# Antibody variants against a Guyparkeria DUF1249 protein

The target is a DUF1249 domain-containing protein from Guyparkeria. The site combines an arginine-rich helical surface with adjoining loop and strand residues, several of them acidic. All structures and binding effects described here are computed predictions, not measurements.

Target sequence: MNVNTGIPHYTEHDPFDQLMDLYEQNYILIRRLLGDLRRLTPGDEFTLGFQVIARVTERGRFTLELAFTDHAALDSQQQPVTLRVRIYLDARSAELHDPRHPAACLKADRTECNRARQSRNRLLQRWLLARLRRH

Starting antibody Fv: VH: QVQLVQSGAEVKKPGASVKVSCKGSGYTFTDNPMHWVRQAPGQRLEWIGEIFPDDSYAKYNQKFKGRVTLTVDISASTAYMELSSLRSEDTAVYYCARTGAGPLLDIWGQGTLVTVSS VL: DVVMTQSPLSLPVTPGEPASISCRSSQSLLRSNGNNYLNWYLQKPGQSPQLLIYGASNRASGVPDRFSGSGSGTDFTLKISRVEAEDVGVYYCMQDLVLPITFGQGTKVEIK

Predicted structure:
């Protein structure tokens, strides 16, 4: 009937749909930074700003793994902060993954696991937007 | 089969604009960026820019910045290249091209001759 | 921009004989992963460019064995082991390491 009753396909109430939309948004942001992701191979490297590097670390037929490193920012072990991202080319999705917490959710509540993933990937989104605003 | 079909030849006067279309078929139009390349007579190929259809984000060769605009119409599976403030040196064949299954531009349109003359 | 320089610009050949085309880039096209971002295209008369070789040495699908690519870094070569009549046209090298994508001047191969 009218478009004023429509809510975007990533609905405000469904954490899984919101997470999938966020994954797609992050895919698009990374593509804006790095260009055509389907052409990337391991060892490709991009300068995204002062001391900020993206590197392709792995490539499968439908997957790509990236490391975003800010050499000016150090973690608790005095190593440059690195955001590790897995890209699913066929699904047009990108997720920030935590190697200390494997892909399988170990919590009993799937909704709680999806919220944690959403929070991490919101931070990734903000980080990517900041890089795109830089020249 | 993947195919790119371009609009027909154009004759323009200096100072005018031209808009070349490129219709894709045989694939999901939003899966791949569309590139534009031109070739003036007796000259090398020149990359103009690329556009990702799903978000309409374009990158341009700095040589053409300010004069070229890349757009898409997703519902028509068609990309457009508009070049303004035409000069005689813009006389060229304009190609659209995309990445096929491999990592490179291996699917090309048939080319569109744009002639700029007084 | 990366400047791509081909030689020769004109290459008359006798059918059945080999041909060789050189391409030089103004900066290395070799990434630390061992890949060279150098490609070869053929534009036959009246046709759009067609991909022959990618990554310096890999033949594209459907390209005959008589075409081969070699080289690394800044110096690259395309060879045709036995030129055939359908091989006439203009050959271009192209780099896709950095934007803007840039092409060589072209080498026109024609039958003597």
């Amino acid at each position: 009937m009218n478009v004023n009753t429509g809510i975007p396909h990533y609905t405000e109430h469904d954490p899984f749909d919101q997470l999938m939309d966020l994954y797609e948004q992050n895919y698009i942001l990374i593509r804006r930074l790095l260009g055509d992701l389907r052409r990337l191979t391991p060892g490709d490297e991009f300068t995204l700003g002062f001391q900020v590097i993206a590197r392709v670390t792995e490539r499968g037929r439908f997957t790509l793994e990236l490391a975003f490193t800010d050499h000016a920012a150090l973690d608790s072990q005095q190593q440059p902060v690195t955001l590790r991202v897995r890209i699913y080319l066929d699904a047009r999705s990108a997720e920030l993954h935590d190697p200390r917490h494997p892909a399988a959710c170990l919590k009993a509540d799937r909704t709680e696991c999806n919220r944690a993933r959403q929070s991490r990937n919101r931070l990734l989104q903000r980080w990517l937007l900041a890089r795109l605003r830089r020249h | 089969q993947v195919q790119l079909v371009q609009s027909g030849a154009e004759v323009k006067k200096p100072g005018a604009s031209v808009k070349v279309s490129c219709k894709g078929s045989g694939y999901t139009f939003t899966d791949n960026p569309m590139h534009w390349v031109r070739q003036a007579p007796g000259q090398r190929l020149e990359w103009i820019g690329e556009i990702f259809p799903d978000d309409s984000y374009a990158k341009y060769n700095q040589k053409f910045k300010g004069r070229v605009t890349l757009t898409v119409d997703i519902s028509a599976s068609t990309a457009y290249m508009e070049l303004s403030s035409l000069r005689s040196e813009d006389t060229a064949v304009y190609y659209c091209a995309r990445t096929g299954a491999g990592p490179l531009l291996d699917i090309w349109g048939q080319g569109t001759l744009v002639t700029v003359s007084s | 921009d990366v400047v791509m320089t081909q030689s020769p610009l004109s290459l008359p050949v006798t059918p059945g004989e080999p041909a060789s085309i050189s391409c030089r880039s103004s900066q290395s096209l070799l990434r630390s992963n061992g890949n060279n971002y150098l490609n070869w295209y053929l534009q036959k008369p009246g046709q759009s460019p067609q991909l022959l070789i990618y990554g310096a040495s890999n033949r594209a699908s459907g390209v005959p064995d008589r075409f081969s690519g070699s080289g690394s870094g800044t110096d690259f070569t395309l060879k045709i082991s036995r030129v055939e009549a359908e091989d006439v046209g203009v050959y271009y090298c192209m780099q896709d390491l950095v934007l803007p994508i840039t092409f060589g001047q072209g080498t026109k191969v024609e039958i003597k």

Antibody residues are marked HC (heavy chain) or LC (light chain) and numbered sequentially along each chain. Each variant is built from, and compared with, the incumbent, the best design so far.

## 1. HC Phe52 and LC Ser32

This variant has tyrosine in place of HC Phe52, a CDR-H2 residue resting against target Arg31 and Asp36, and alanine in place of LC Ser32, a CDR-L1 residue grazing target Gly43. Predicted binding is essentially unchanged, and the starting design remains the incumbent. Tyrosine still meets target Arg31 and hydrogen-bonds to the Asp36 backbone, while alanine makes no lasting contact. The swaps may both be neutral or may offset each other.

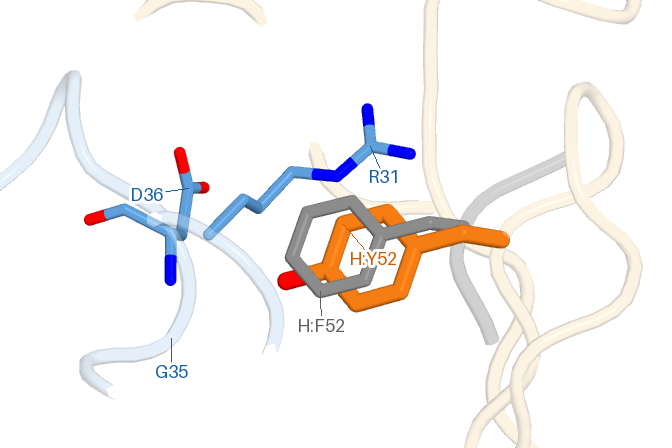
Tyrosine (orange) in place of HC Phe52 (gray), with target Arg31, Gly35 and Asp36 in blue. In every panel, a dashed line is a polar contact in that particular model; a bond that most other predictions lack is treated as absent in the text.

## 2. HC Asp54 and HC Ala101

The swaps are glutamine in place of HC Asp54, which forms salt bridges from CDR-H2 to target Arg31 and Arg92, and glycine in place of HC Ala101, a CDR-H3 residue without a consistent contact. The predicted effect is positive, and both are carried forward.

Glutamine gives up the salt bridges and lies against target Tyr27 and Ile28. In CDR-H1, HC Thr30 gains a hydrogen bond to target Arg92, and HC Asp31 gains packing and a salt bridge with target Arg38. These contacts may outweigh the lost charge pairs, but neither swap can be credited alone.

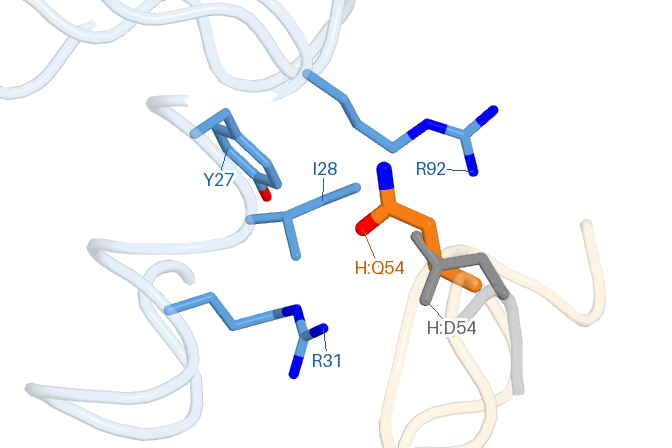
Glutamine in place of HC Asp54, with target Tyr27, Ile28, Arg31 and Arg92.

## 3. LC Arg31

Glycine stands in place of LC Arg31, which reaches from CDR-L1 to pack and form a salt bridge with target Asp44. The variant is predicted to bind much more weakly and is set aside. No reliable bound arrangement emerges. Losing the charge pair is a likely cause, and glycine may also loosen the loop.

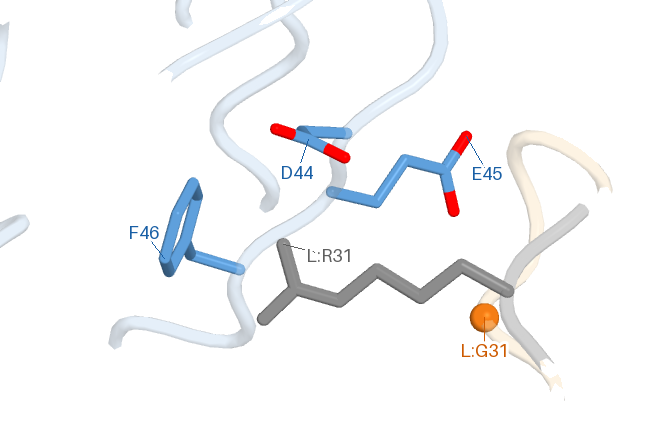
Glycine in place of LC Arg31, overlaid on the incumbent's pose with target Asp44, Glu45 and Phe46.

## 4. HC Lys59 and HC Thr99

Aspartate in place of HC Lys59 (CDR-H2) accompanies asparagine in place of HC Thr99 (CDR-H3). In the incumbent, the lysine only brushes target Arg32, and the threonine target Asp36. The pair is strongly disfavored by the calculation and is dropped. The modelled complex is too uncertain to interpret, and such marginal original contacts do not explain the loss.

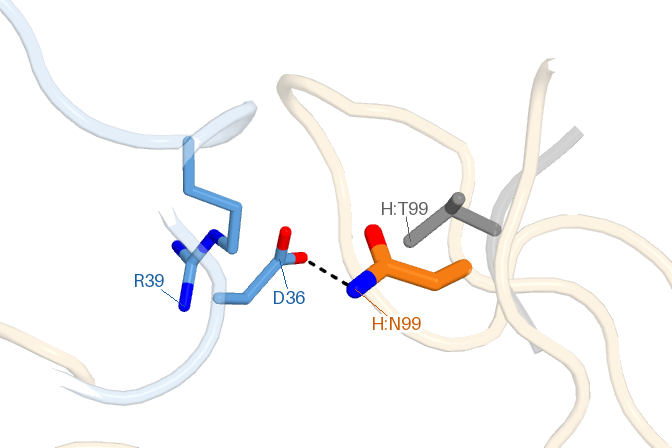
Asparagine in place of HC Thr99, with target Asp36 and Arg39.

## 5. HC Asp31 and HC Asp55

This variant carries glutamate in place of HC Asp31 and serine in place of HC Asp55. The first aspartate holds target Arg38 through packing, a salt bridge and a backbone hydrogen bond. The second, in CDR-H2, touches target Ile28 and pairs with target Arg31 and Arg32.

The predicted effect is strongly negative, so the incumbent stands. The antibody cannot be placed with confidence. Removing a charge shared between two arginines is plausibly costly, although the longer glutamate may also contribute.

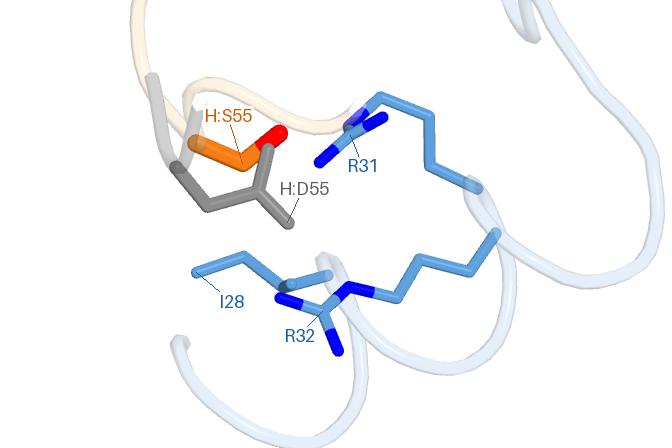
Serine in place of HC Asp55, overlaid on the incumbent's pose with target Ile28, Arg31 and Arg32.

## 6. HC Phe52

The single swap is tryptophan in place of HC Phe52, whose ring lies against target Arg31 and Asp36. This variant is predicted to bind more tightly and becomes the incumbent.

Tryptophan keeps both partners, and its broader ring probably covers them better. Elsewhere, LC Ser32 gains a hydrogen bond to the target Glu45 backbone, and LC Asn33 settles against target Asp44. HC Thr30 loses a hydrogen bond to target Arg92, while HC Asp31 and HC Pro33 lose packing against target Arg38 and Asp36, respectively.

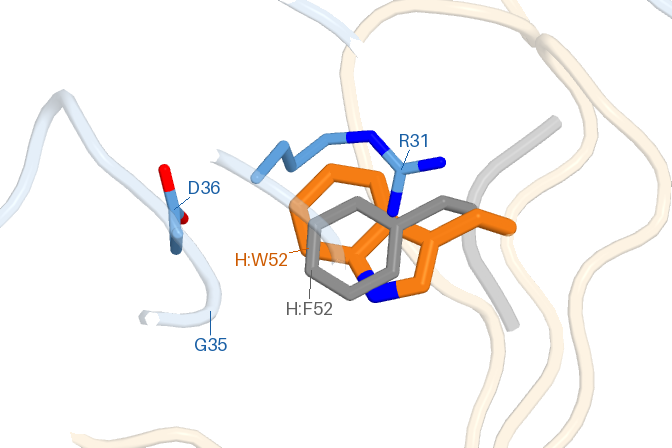
Tryptophan in place of HC Phe52, with target Arg31, Gly35 and Asp36.

## 7. HC Trp52

Next comes serine in place of HC Trp52, which covers target Arg31 and Asp36. The calculation strongly disfavors this swap, and tryptophan stays. There is no dependable model of the complex, but serine is presumably too small to supply the packing of an aromatic ring.

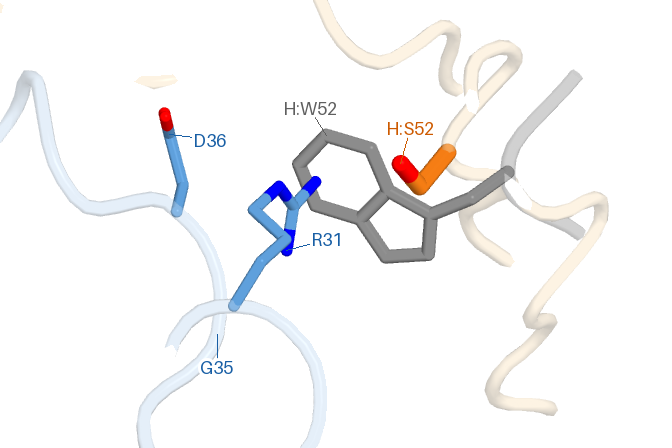
Serine in place of HC Trp52, with target Arg31, Gly35 and Asp36.

## 8. HC Tyr57

Threonine is tested in place of HC Tyr57, a CDR-H2 residue that leans on target Arg32. The variant is predicted to bind far more weakly and is not kept. Its binding geometry is unresolved. A short, branched side chain probably cannot reach the arginine as the ring does.

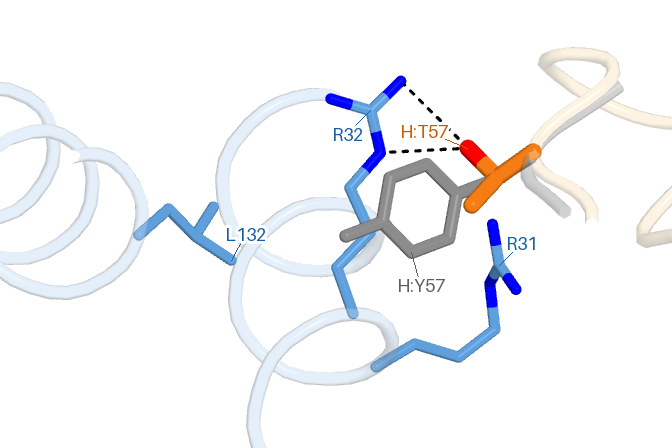
Threonine in place of HC Tyr57, with target Arg31, Arg32 and Leu132.

## 9. HC Thr99

This variant has serine in place of HC Thr99, which makes only glancing contact with target Asp36. It is favored by the calculation and becomes the incumbent. Serine skims target Asp36 and Arg38, contacts too faint to explain the gain. Shedding a methyl group while keeping the hydroxyl may let CDR-H3 sit more comfortably.

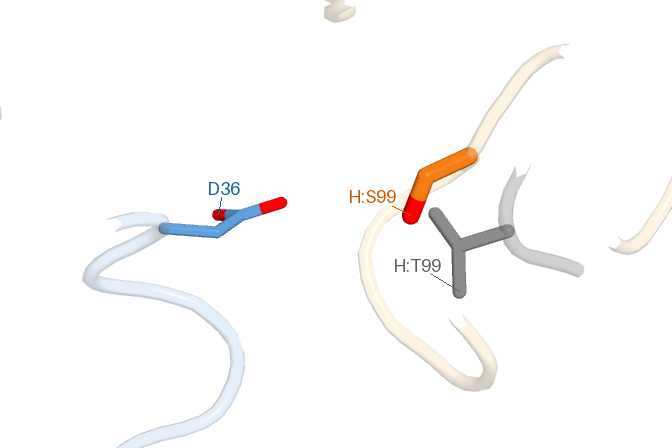
Serine in place of HC Thr99, with target Asp36.

## 10. HC Gly101

The swap is tyrosine in place of HC Gly101, which lies just within reach of target Asp36, Arg38 and Arg39. The predicted effect is negative, and glycine is retained.

Tyrosine packs against target Arg38 and makes a backbone hydrogen bond to target Arg39. However, HC Asn32 loses its hydrogen bond to target Arg38, and LC Asp96 its backbone hydrogen bond to target Arg39. A close approach of like charges, LC Arg31 and target Arg39, also disappears. The bulky ring may disturb polar contacts worth more than those it adds.

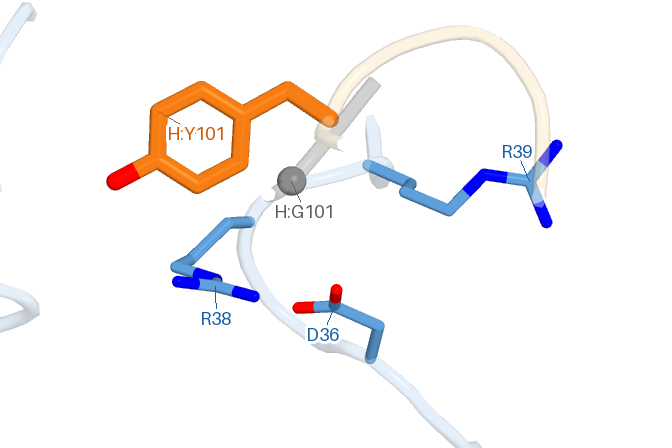
Tyrosine in place of HC Gly101, with target Asp36, Arg38 and Arg39.

## 11. HC Tyr57

Here aspartate sits in place of HC Tyr57, the ring beside target Arg32. The variant is predicted to bind more weakly, leaving the incumbent unchanged. Aspartate forms a salt bridge with target Arg31, and HC Thr30 regains a hydrogen bond to target Arg92. LC Arg31 loses both its packing against target Phe46 and its proximity to target Arg39. The charge pair may partly compensate for the missing ring, which would explain a milder loss than with threonine.

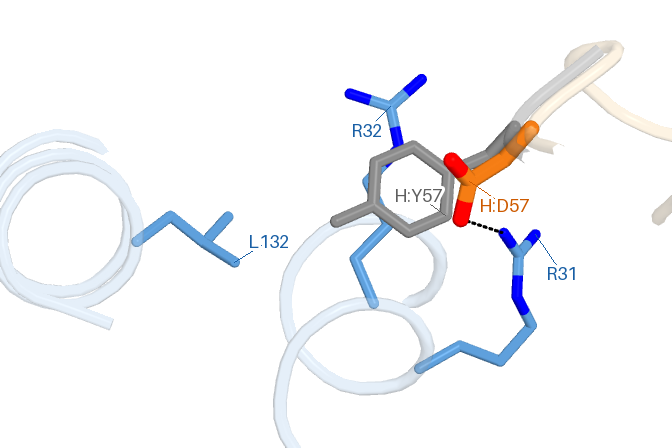
Aspartate in place of HC Tyr57, with target Arg31, Arg32 and Leu132.

## 12. HC Trp52

This variant puts tyrosine in place of HC Trp52, the packing partner of target Arg31 and Asp36. It is disfavored by the calculation and is not carried forward.

Tyrosine keeps both contacts and hydrogen-bonds to the target Asp36 backbone. HC Asp31 gains packing and a salt bridge with target Arg38, and HC Pro33 meets target Asp36. Meanwhile, HC Asn32 loses its hydrogen bond to target Arg38, and LC Arg31 parts from target Phe46 and Arg39. Together with variants 1 and 6, this suggests that ring area matters more here than an added hydrogen bond.

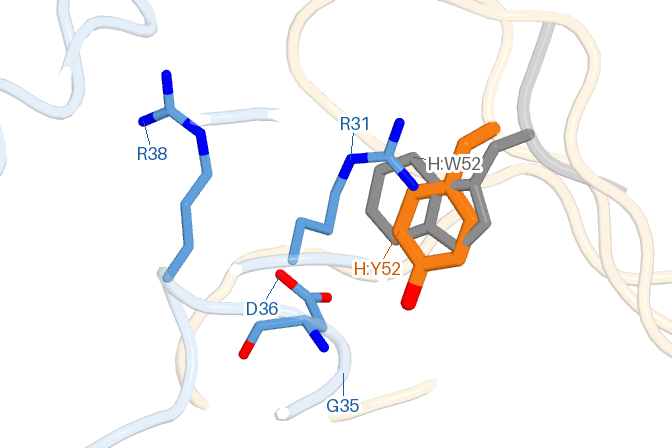
Tyrosine in place of HC Trp52, with target Arg31, Gly35, Asp36 and Arg38.

## 13. HC Tyr57

Tryptophan appears in place of HC Tyr57, which rests on target Arg32. The predicted effect is about neutral, so tyrosine remains. Tryptophan lies against the same arginine, suggesting that either ring offers enough flat surface.

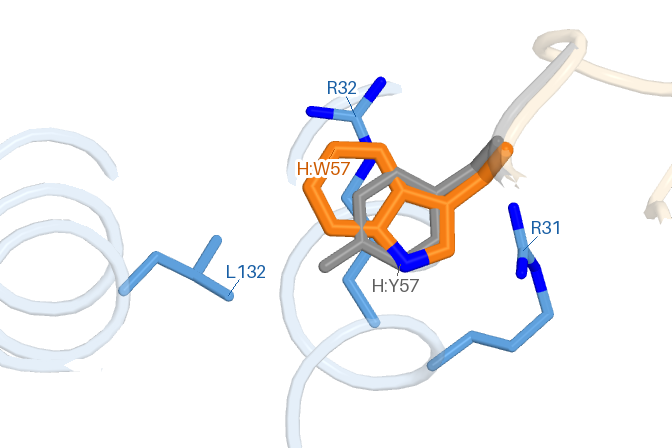
Tryptophan in place of HC Tyr57, with target Arg31, Arg32 and Leu132.

## 14. HC Asn32 and HC Asp55

Leucine in place of HC Asn32 is combined with glutamate in place of HC Asp55. The CDR-H1 asparagine hydrogen-bonds to target Arg38, while the aspartate contacts target Ile28 and bridges target Arg31 and Arg32. The predicted effect is large and negative, and neither swap is kept. No trustworthy complex is obtained. Leucine's side chain cannot hydrogen-bond, and glutamate may overshoot the arginines, but the two effects cannot be separated.

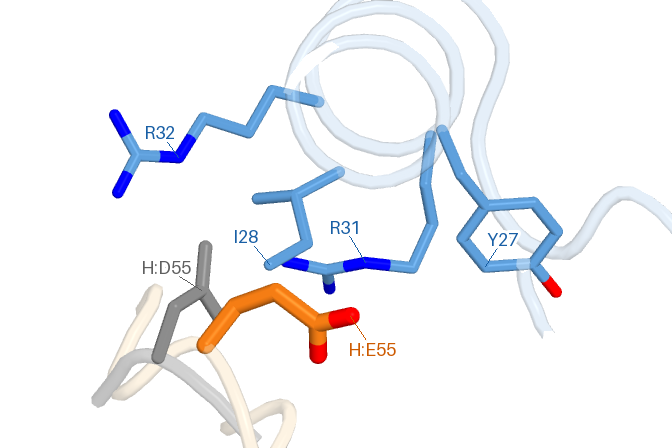
Glutamate in place of HC Asp55, overlaid on the incumbent's pose with target Tyr27, Ile28, Arg31 and Arg32.

## The best design and what the predictions favor

Variant 9 ranks highest and is predicted to bind much more tightly than the start, with a confidently modelled interface. Its changed residues are HC Trp52, HC Gln54, HC Ser99 and HC Gly101.

Final sequence: VH: QVQLVQSGAEVKKPGASVKVSCKGSGYTFTDNPMHWVRQAPGQRLEWIGEIWPQDSYAKYNQKFKGRVTLTVDISASTAYMELSSLRSEDTAVYYCARSGGGPLLDIWGQGTLVTVSS VL: DVVMTQSPLSLPVTPGEPASISCRSSQSLLRSNGNNYLNWYLQKPGQSPQLLIYGASNRASGVPDRFSGSGSGTDFTLKISRVEAEDVGVYYCMQDLVLPITFGQGTKVEIK

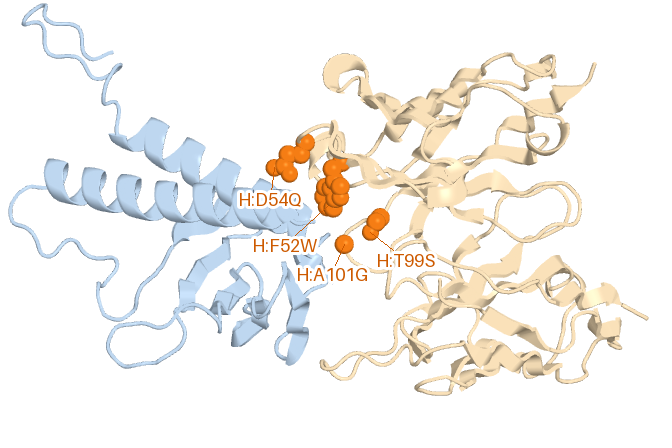
The whole final complex, with the target pale blue, the antibody pale orange and side chains that differ from the start as orange spheres.

Against target Arg31 and Arg32, the predictions favor aromatic surfaces beside an acid: tryptophan at HC 52, tyrosine or tryptophan at HC 57, and aspartate at HC 55. Neutral HC Gln54 fits against target Ile28 and Arg92, although the evidence at HC 54 and HC 55 comes only from paired swaps.

Near target Asp36, Arg38 and Arg39, they favor small CDR-H3 residues, serine at HC 99 and glycine at HC 101. The best model also has HC Asn32 hydrogen-bonding to target Arg38 and LC Asp96 pairing with target Arg39. On the target strand, the predictions favor keeping LC Arg31 against Asp44 and Phe46.

The changes to avoid, by these calculations, are small residues at HC 52 or HC 57, a bulky ring at HC 101, and removal of the LC Arg31 side chain. An extra hydrogen bond or salt bridge does not by itself predict tighter binding, particularly when it costs aromatic packing.